A minibinder on the strand face of a DUF306 domain-containing protein from Microscilla

The surface that the binder covers is mostly strand, edged by loops, with a single helical residue at its border. It is chemically mixed: greasy side chains sit close to small polar ones, to glycines that leave room for a neighbor, and to a few charges. The target is a DUF306 domain-containing protein from Microscilla, and the binder is a helical minibinder of 81 residues. Nothing described here has been made or tested in a laboratory; structures and outcomes alike are computed, and every effect on binding is a prediction.

Target sequence: MFTLSSCDATKEQDVTPVALDGTWQLIGYQGAAGKLEQNTENINENPIIAFKQGDYGGSTLHNAYTGSYTLINSQYLVLTTPVSTLTTESQWGVKFLESLPQAENYNIDNQLLYMTLKGGEVRMVFQKMK
Starting binder sequence: MESADARLRRRMLRAYVRALRRDGFTREEIRRAALGERISAVARRWADSGNLQLLRHARFMVALSEPDPEVREELDRELRR

The two are predicted to dock like this:
Amino acid sequence: MFTLSSCDATKEQDVTPVALDGTWQLIGYQGAAGKLEQNTENINENPIIAFKQGDYGGSTLHNAYTGSYTLINSQYLVLTTPVSTLTTESQWGVKFLESLPQAENYNIDNQLLYMTLKGGEVRMVFQKMK
Amino acid sequence: MESADARLRRRMLRAYVRALRRDGFTREEIRRAALGERISAVARRWADSGNLQLLRHARFMVALSEPDPEVREELDRELRR
């Protein structure tokens, strides 16, 4: 590590805000026992989220939503409550929008994004979209 | 082949257009906001009307990708429905 006056803009950190960059589709909710709760009947009901320049946003089946995010100490993710368009939404979409501000931390592994929710018992699992 | 950002932008655009039409915005206002080309003029109108949250959605859609002809064409199709 260097504390040199010339900023070391070329040195990559182990923590990667770049790795969070991308577009992610919800796969489901995974509990402590590892069981994955999914909605496989309608792929479009699974929300999509992206992160850009301190903002997050995406879509549920019927709505667009946005909010702000902060990364803390390379592992904590804090999301504000989303603001959403007001079309009647599926139960799956409502659950997702209510879960976003409950996220506490994240981990990325093999094109999967995990967001652990408050209480630590459940995490959202996303797959990175091509 | 369409990128994941472009697919998300299109889904957000559809939901956004639907919401704006319900609120009585004109086709031209919706088109300009969604494309980001004259967002400052539309943003002032939305701020005056208290619809600032919809401006944030438009800004996010612009941040997903630069405006391109396919997005413009898709918006035009949605406005004709």
């Amino acid at each position: 590590m260097f504390t040199l006056s010339s900023c070391d803009a070329t040195k990559e950190q182990d923590v990667t805000p770049v790795a969070l960059d991308g577009t992610w589709q919800l796969i489901g909710y995974q509990g402590a026992a590892g069981k994955l709760e999914q909605n496989t009947e309608n792929i479009n009901e699974n929300p999509i989220i992206a992160f850009k320049q301190g903002d997050y946003g995406g879509s549920t089946l019927h709505n667009a939503y946005t909010g702000s995010y902060t990364l803390i100490n390379s592992q904590y993710l804090v999301l504000t409550t989303p603001v959403s368009t007001l079309t009647t939404e599926s139960q799956w979409g409502v659950k997702f929008l209510e879960s976003l501000p409950q996220a506490e931390n994240y981990n990325i592994d093999n094109q999967l994004l995990y967001m652990t929710l408050k209480g630590g018992e459940v995490r959202m699992v996303f797959q990175k979209m091509k | 082949m369409e990128s994941a950002d472009a697919r998300l932008r299109r889904r957000m655009l559809r939901a956004y257009v639907r919401a704006l039409r319900r609120d009585g915005f004109t086709r031209e206002e919706i088109r300009r906001a969604a494309l980001g080309e004259r967002i400052s003029a539309v943003a002032r109108r939305w701020a005056d009307s208290g619809n600032l949250q919809l401006l944030r959605h438009a800004r996010f859609m612009v941040a997903l990708s630069e405006p391109d002809p396919e997005v413009r064409e898709e918006l035009d199709r949605e406005l004709r429905r």

Two binder helices do the work in the starting model. Helix 1 runs across target residues Thr23, Ile48, Gly58, Ser59, Asn63 and Ala64, with Leu8, Arg11, Met12 and Ala15 facing them. Helix 4 places Phe60 over Ala50, Lys52, Asp55, Tyr56, Gly57 and Thr66. The starting design is the first incumbent. Each round applies its substitutions to the incumbent of the moment, and only a round that is predicted to do better replaces it.

Q: Arg11 lies in helix 1 and Leu64 near the end of helix 4. What does Arg11Met/Leu64Ile do?

A: The pair is predicted to bind more weakly, so the incumbent stays. Arg11 hydrogen-bonds to Ser59 and to the backbone of Asn44 and Thr60, and also packs against Ile48. Met11 keeps only packing, on Ser59 and Leu61. Ile64 has little left of Leu64's contact with Lys52. A likely reason is that methionine, being nonpolar, cannot replace arginine's hydrogen bonds, though the round does not separate the two changes.

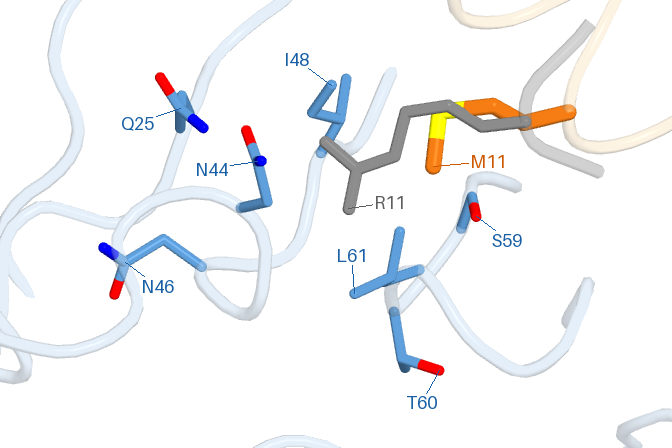
Close-up of Arg11Met, with the old side chain in gray, the new one in orange and target residues Asn44, Ile48, Ser59, Thr60 and Leu61 among those in blue. In every panel, a dashed line is a polar contact in that particular model; only those that persist from model to model count as bonds in the text.

Q: Ala4 opens helix 1, and His57 sits on the target-facing side of helix 4. What follows from Ala4Gly/His57Met?

A: This round comes out ahead in the prediction, and both substitutions carry forward into a new incumbent. His57 packs only on Thr66, while Met57 reaches Ala64, Tyr65, Thr66, Ser84 and Thr85. Gly4 loses Ala4's packing on Thr23 and Met129 but keeps its backbone pairing with Lys130. The new contacts gather around Met57, perhaps because a long nonpolar side chain suits this mixed pocket, but the two changes are not tested apart.

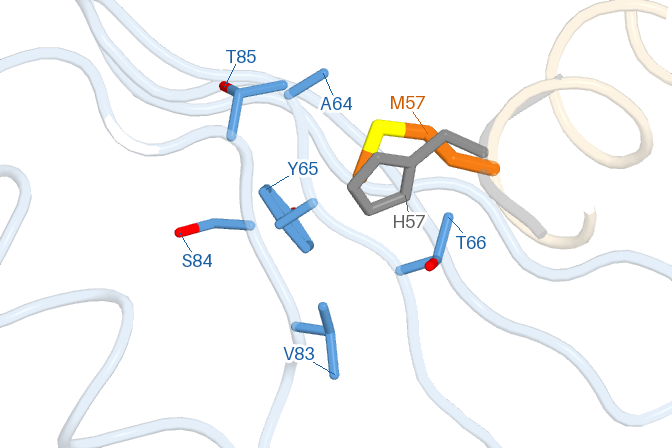
Close-up of His57Met, with target residues Ala64, Tyr65, Thr66, Ser84 and Thr85 among those drawn.

Q: Ser3 lies in the loop before helix 1, and Ala15 is midway along that helix. How does Ser3Phe/Ala15Gln fare?

A: It is predicted to bind far worse, and the incumbent is unchanged. On paper the contacts grow: Phe3 packs on Ile48 and Met129, and Gln15 hydrogen-bonds to Ser59 and to the backbone of Thr60, Leu61 and Ala64. Yet Leu8 loses its packing on Thr23, and Arg11 loses its packing on Ile48. The larger side chains may be crowding established neighbors, and which of the two matters more is unknown.

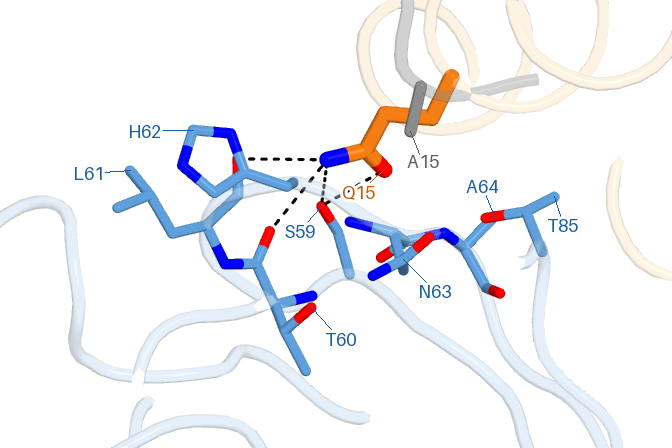
Close-up of Ala15Gln, with target residues Ser59, Thr60, Leu61, His62, Asn63 and Ala64 among those drawn.

Q: Leu8 packs on Thr23, Ile48, Gly58 and Ser59 from helix 1. What happens with Leu8Phe?

A: The substitution is predicted to weaken binding and is not kept. Phe8 still touches Thr23, Ile48 and Gly58, and adds Ile49, Ala50 and Met129. Around it, however, Asp5 gives up its salt bridge with Lys52 and a backbone hydrogen bond to Thr23, and Arg11 gives up its hydrogen bond to Ser59. The bulkier ring probably disturbs these polar neighbors, which would offset its wider packing.

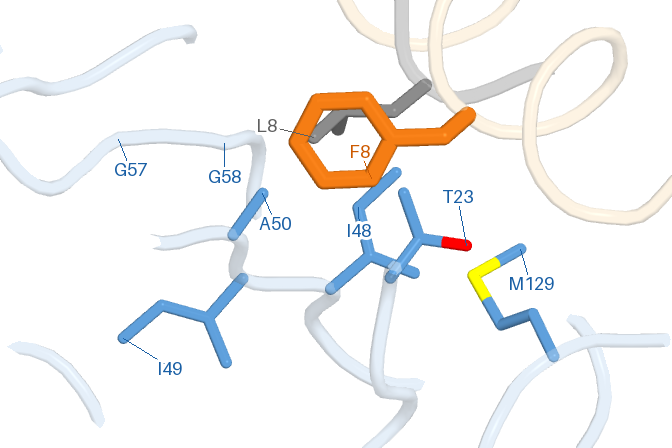
Close-up of Leu8Phe, with target residues Thr23, Ile48, Ile49, Ala50, Gly58 and Met129 among those drawn.

Q: What does Arg11Thr do at the center of helix 1's contact surface?

A: Binding is predicted to be weaker, and Arg11 remains. Thr11 keeps a hydrogen bond to Ser59 but loses the packing on Ile48 and Ser59, along with the hydrogen bonds to the backbone of Asn44, Asn46 and Thr60. Threonine is polar but short, so it probably cannot span the ground that arginine covers.

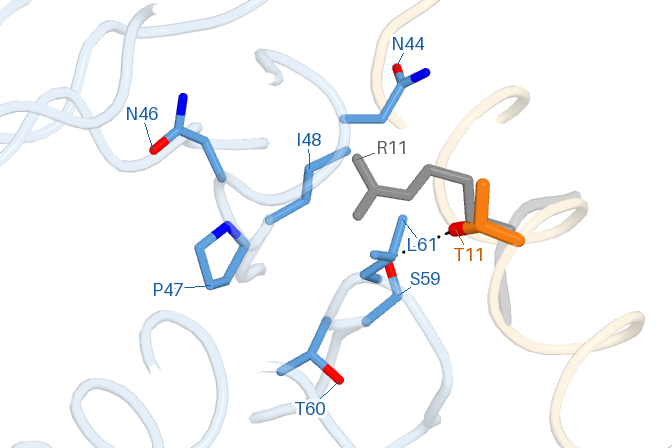
Close-up of Arg11Thr, with target residues Asn44, Asn46, Ile48, Ser59 and Thr60 among those drawn.

Q: Arg7 hydrogen-bonds to Asn44 and packs on Met129 from helix 1, while Phe60 covers a broad patch from helix 4. What is the result of Arg7Glu/Phe60Arg?

A: The round comes out behind in the prediction, and neither change is adopted. Glu7 packs on Ile48 and Met129 but no longer bonds to Asn44. Arg60 forms a salt bridge with Asp55, yet the packing on Ala50, Lys52, Tyr56, Gly57 and Thr66 disappears. One new charge pair may not repay the loss of an aromatic side chain's broad contact, although the change at position 7 could also contribute.

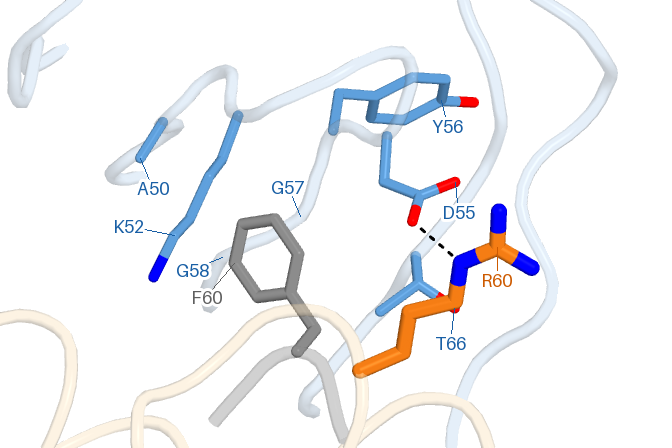
Close-up of Phe60Arg, with target residues Ala50, Lys52, Asp55, Tyr56, Gly57 and Thr66 among those drawn.

Q: Trp46 is in helix 3, away from the interface. Does Trp46Phe change anything?

A: Yes: it is predicted to strengthen binding, and Phe46 joins Gly4 and Met57 in the new incumbent. Neither the old nor the new side chain holds a steady contact with the target, so the contacts do not explain the gain.

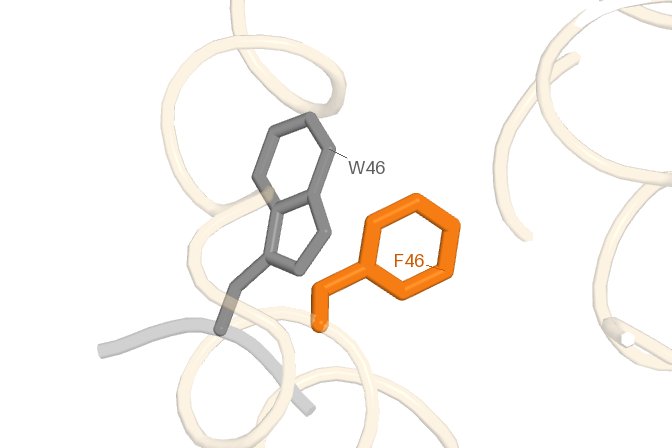
Close-up of Trp46Phe, with the old binder laid onto the new pose and no target residue near enough to be drawn.

Q: What becomes of the design with Leu8Asn/Phe60Leu, one substitution in each contacting helix?

A: It is predicted to bind far worse, and the incumbent holds. The model gives no trustworthy placement of the binder, so the new contacts cannot be read. What is at stake is Leu8's packing around Ile48 and Phe60's broad cover of the strands. Polar asparagine is probably a poor match for the greasy part of that surface, but this round alone cannot divide the blame.

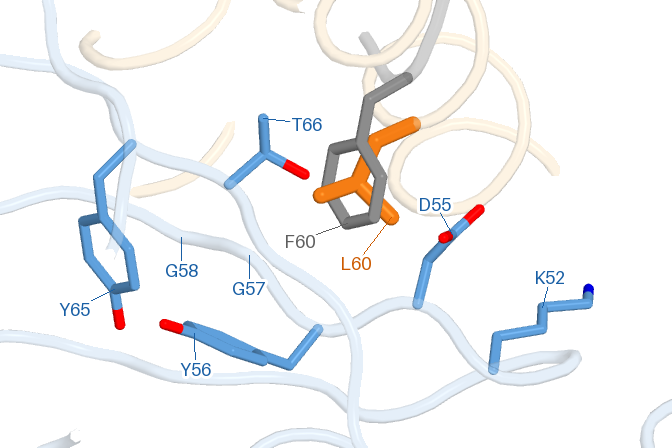
Close-up of Phe60Leu, with target residues Lys52, Asp55, Tyr56, Gly57 and Thr66 among those drawn.

Q: Ser3 scarcely meets Lys130, and Arg11 is bonded to Ser59 and its surroundings. How does Ser3Glu/Arg11Gln compare?

A: The prediction puts it level with the incumbent, which therefore stays. Glu3 meets Lys130 no more firmly than Ser3 does. Gln11 keeps the hydrogen bond to Ser59 and packs on it, but gives up Ile48 and the backbone bonds to Asn44 and Thr60. Glutamine is both polar and fairly long, which may be why it serves here better than the shorter threonine, though Glu3 is present too.

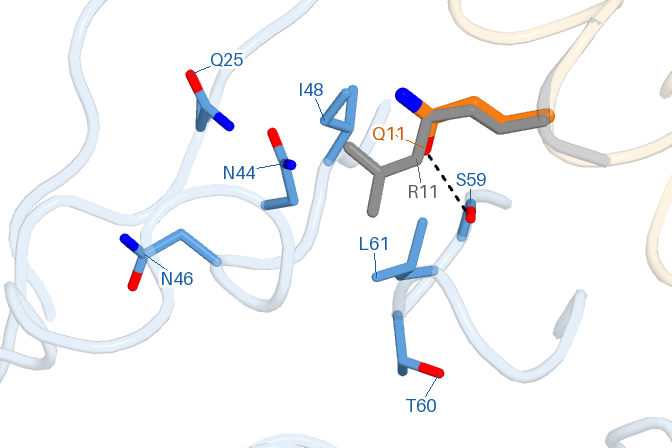
Close-up of Arg11Gln, with target residues Asn44, Asn46, Ile48, Ser59 and Thr60 among those drawn.

Q: What does Leu8Glu do?

A: Predicted binding is far weaker, and Leu8 is retained. The binder settles in a different pose, in which Glu8 has no lasting contact with the target. A negative charge is likely to be a poor fit for a spot where leucine packs against Ile48.

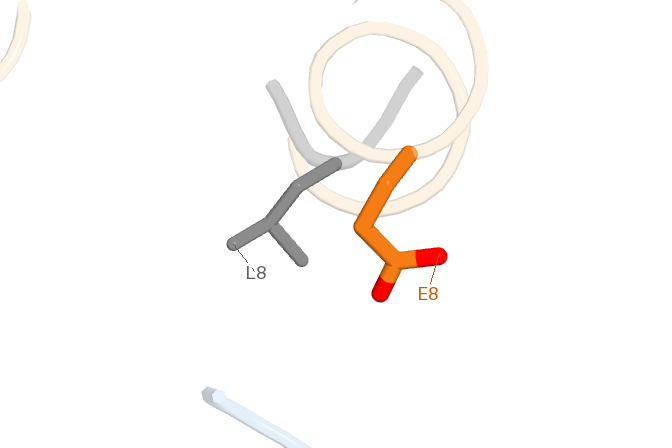
Close-up of Leu8Glu, with the old binder laid onto the new pose and no target residue near enough to be drawn.

Q: Tyr16, in helix 1, only grazes Thr85, while Met57 is in full contact. What comes of Tyr16Gln/Met57Phe?

A: The pair is predicted to bind far worse and is dropped. No dependable pose emerges, so the fate of Met57's contacts with Ala64, Tyr65, Thr66, Ser84 and Thr85 is unclear. The stiffer aromatic ring may not fit where flexible methionine does, but Tyr16Gln could be equally responsible.

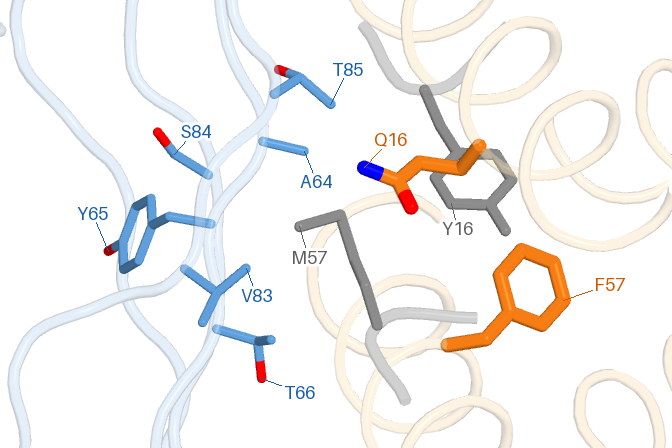
Close-up of Met57Phe and Tyr16Gln, with target residues Ala64, Tyr65, Thr66, Ser84 and Thr85 among those drawn.

Q: Met12 packs on Gly58 and Ala64 from helix 1. What is the effect of Met12Thr/Met57Gln?

A: This round falls far behind in the prediction, leaving the incumbent in place. Again the binder's position cannot be modelled reliably. Both substitutions exchange a nonpolar side chain for a polar one where the target offers Ala64, which probably costs packing; their separate shares are unknown.

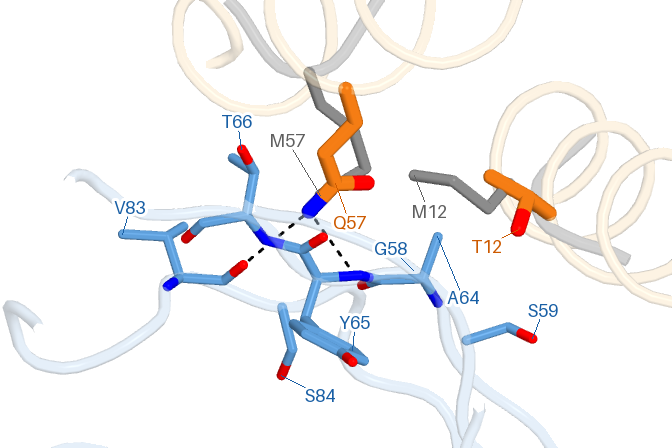
Close-up of Met57Gln and Met12Thr, with target residues Gly58, Ala64, Tyr65, Thr66 and Ser84 among those drawn.

Q: Leu55 is in helix 4 but has no steady contact with the target. What does Leu55Arg do?

A: It is predicted to weaken binding and is not carried forward. Arg55 makes no steady contact either. Elsewhere Arg7 loses its bond to Asn44, while Arg11 gains one to the backbone of Asn46 and Leu64 packs on Lys52. These mixed shifts do not account for the result.

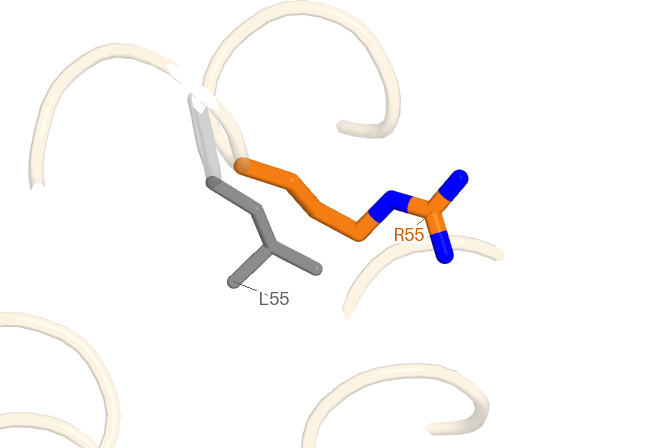
Close-up of Leu55Arg, with no target residue near enough to be drawn.

Q: What does Phe60Leu do by itself?

A: Alone, it is predicted to bind more weakly, and Phe60 stays. Leu60 retains only a faint touch on Thr66, and Met57 loses its packing on Thr85. Leucine is nonpolar too, but it is smaller and lacks the ring, so it probably covers too little. The loss is milder than with Leu8Asn/Phe60Leu, which suggests that Asn8 adds harm of its own.

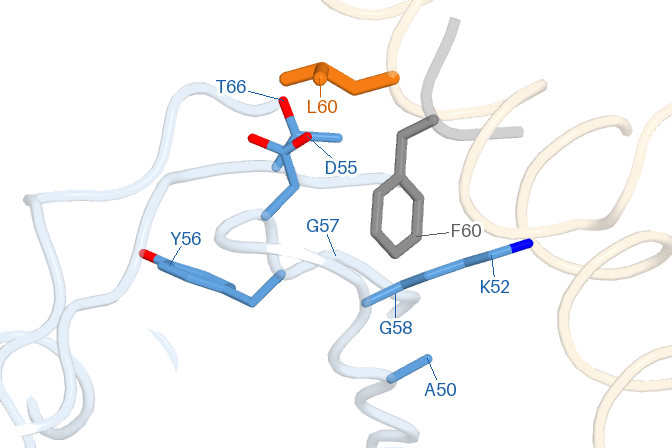
Close-up of Phe60Leu on its own, with target residues Ala50, Lys52, Asp55, Tyr56, Gly57 and Thr66 among those drawn.

Q: And Phe60Ser?

A: The design is predicted to bind far worse, so the incumbent remains. Ser60 packs on Thr66 alone, and Met57 again loses Thr85. Serine is small as well as polar, and likely leaves most of the strand patch uncovered.

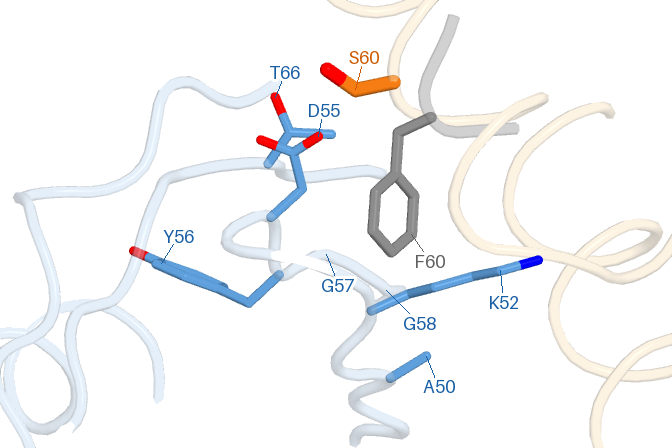
Close-up of Phe60Ser, with target residues Ala50, Lys52, Asp55, Tyr56, Gly57 and Thr66 among those drawn.

Q: How does Tyr16Arg/Phe60Thr turn out?

A: Far worse, according to the prediction, and nothing is kept. Arg16 gains a hydrogen bond to Ser84 and packing on Leu86, but the binder adopts a different pose and Thr60 merely grazes Ser59. The new contacts at position 16 probably cannot make up for losing the large aromatic side chain, though the pair is not separated.

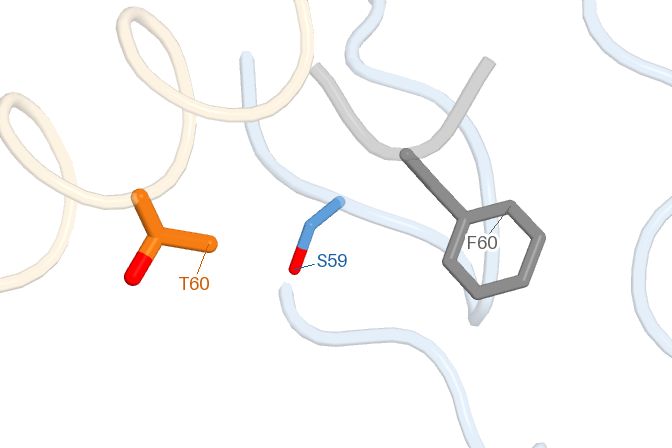
Close-up of Phe60Thr, with the old binder laid onto the new pose and target residue Ser59 drawn.

Q: Asp5 hydrogen-bonds to Thr23 near the start of helix 1. Does Asp5Glu matter?

A: Hardly: it is predicted to bind about as well as the incumbent, and Asp5 stays. Glu5 packs on Thr23 instead of bonding to it. The two side chains carry the same charge and differ little in size, which may be why the outcome barely moves.

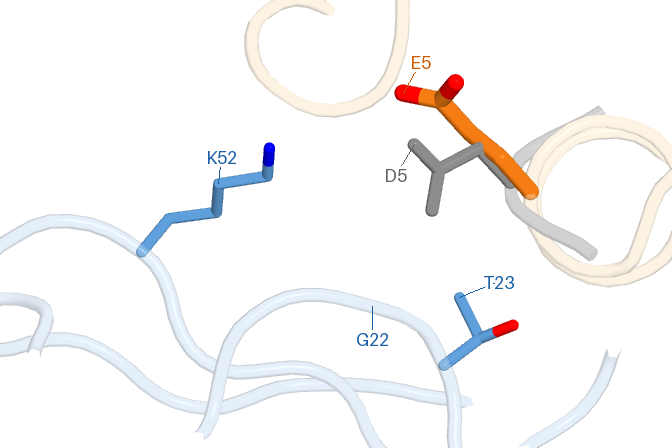
Close-up of Asp5Glu, with target residues Gly22, Thr23 and Lys52 drawn.

Q: What does Arg11Thr/Met12Gln do to two neighbors in helix 1?

A: It is predicted to bind far worse, and the incumbent stands. The model offers no reliable pose to read. Arg11Thr alone costs less, so Met12Gln appears to add to the damage, perhaps because a polar side chain suits Gly58 and Ala64 less well than methionine does.

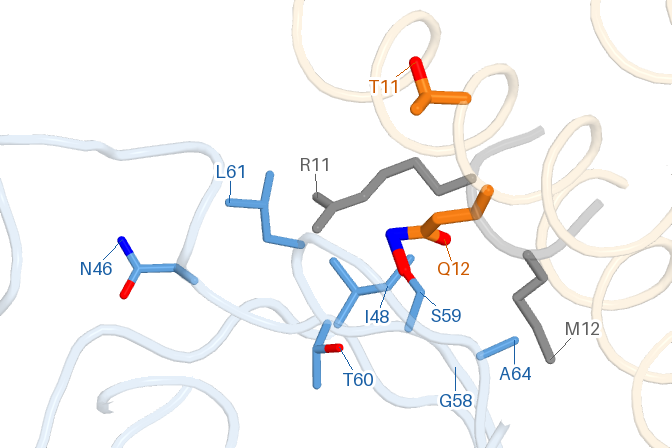
Close-up of Arg11Thr and Met12Gln, with target residues Ile48, Gly58, Ser59, Thr60 and Ala64 among those drawn.

The best design overall is therefore the incumbent carrying Ala4Gly, His57Met and Trp46Phe. It is predicted to bind far better than the starting design, with a confidently modelled interface.

Final binder sequence: MESGDARLRRRMLRAYVRALRRDGFTREEIRRAALGERISAVARRFADSGNLQLLRMARFMVALSEPDPEVREELDRELRR

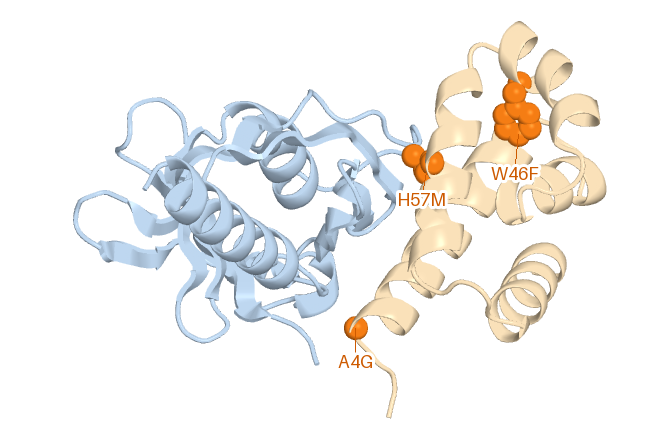
The whole final complex, with the target in pale blue, the binder in pale orange and the side chains that differ from the start as orange spheres.

What does this target want from a binder? The predictions favor a large aromatic side chain at position 60, over Ala50, Lys52, Asp55, Tyr56, Gly57 and Thr66: leucine and serine each fall behind alone, and arginine and threonine do so in pairs. At position 8 they favor leucine, nonpolar and of moderate size, against Thr23, Ile48 and Gly58; phenylalanine is worse, glutamate far worse, and asparagine probably harmful. Position 11 calls for a side chain both long and polar near Ser59. Arginine does this best on present evidence, glutamine holds level alongside Glu3, and threonine is too short.

Methionine looks well placed at positions 12 and 57, close to Ala64, but with less certainty, since every substitution there is tried with a partner. At position 5, aspartate and glutamate serve about equally beside Thr23. The predictions warn against polar or charged replacements at position 8, and against shrinking Phe60. They also warn against counting contacts alone, because Ser3Phe/Ala15Gln gains several and still falls far behind. Finally, residues away from the interface matter: Trp46Phe helps and Leu55Arg hurts, for reasons the contacts do not reveal.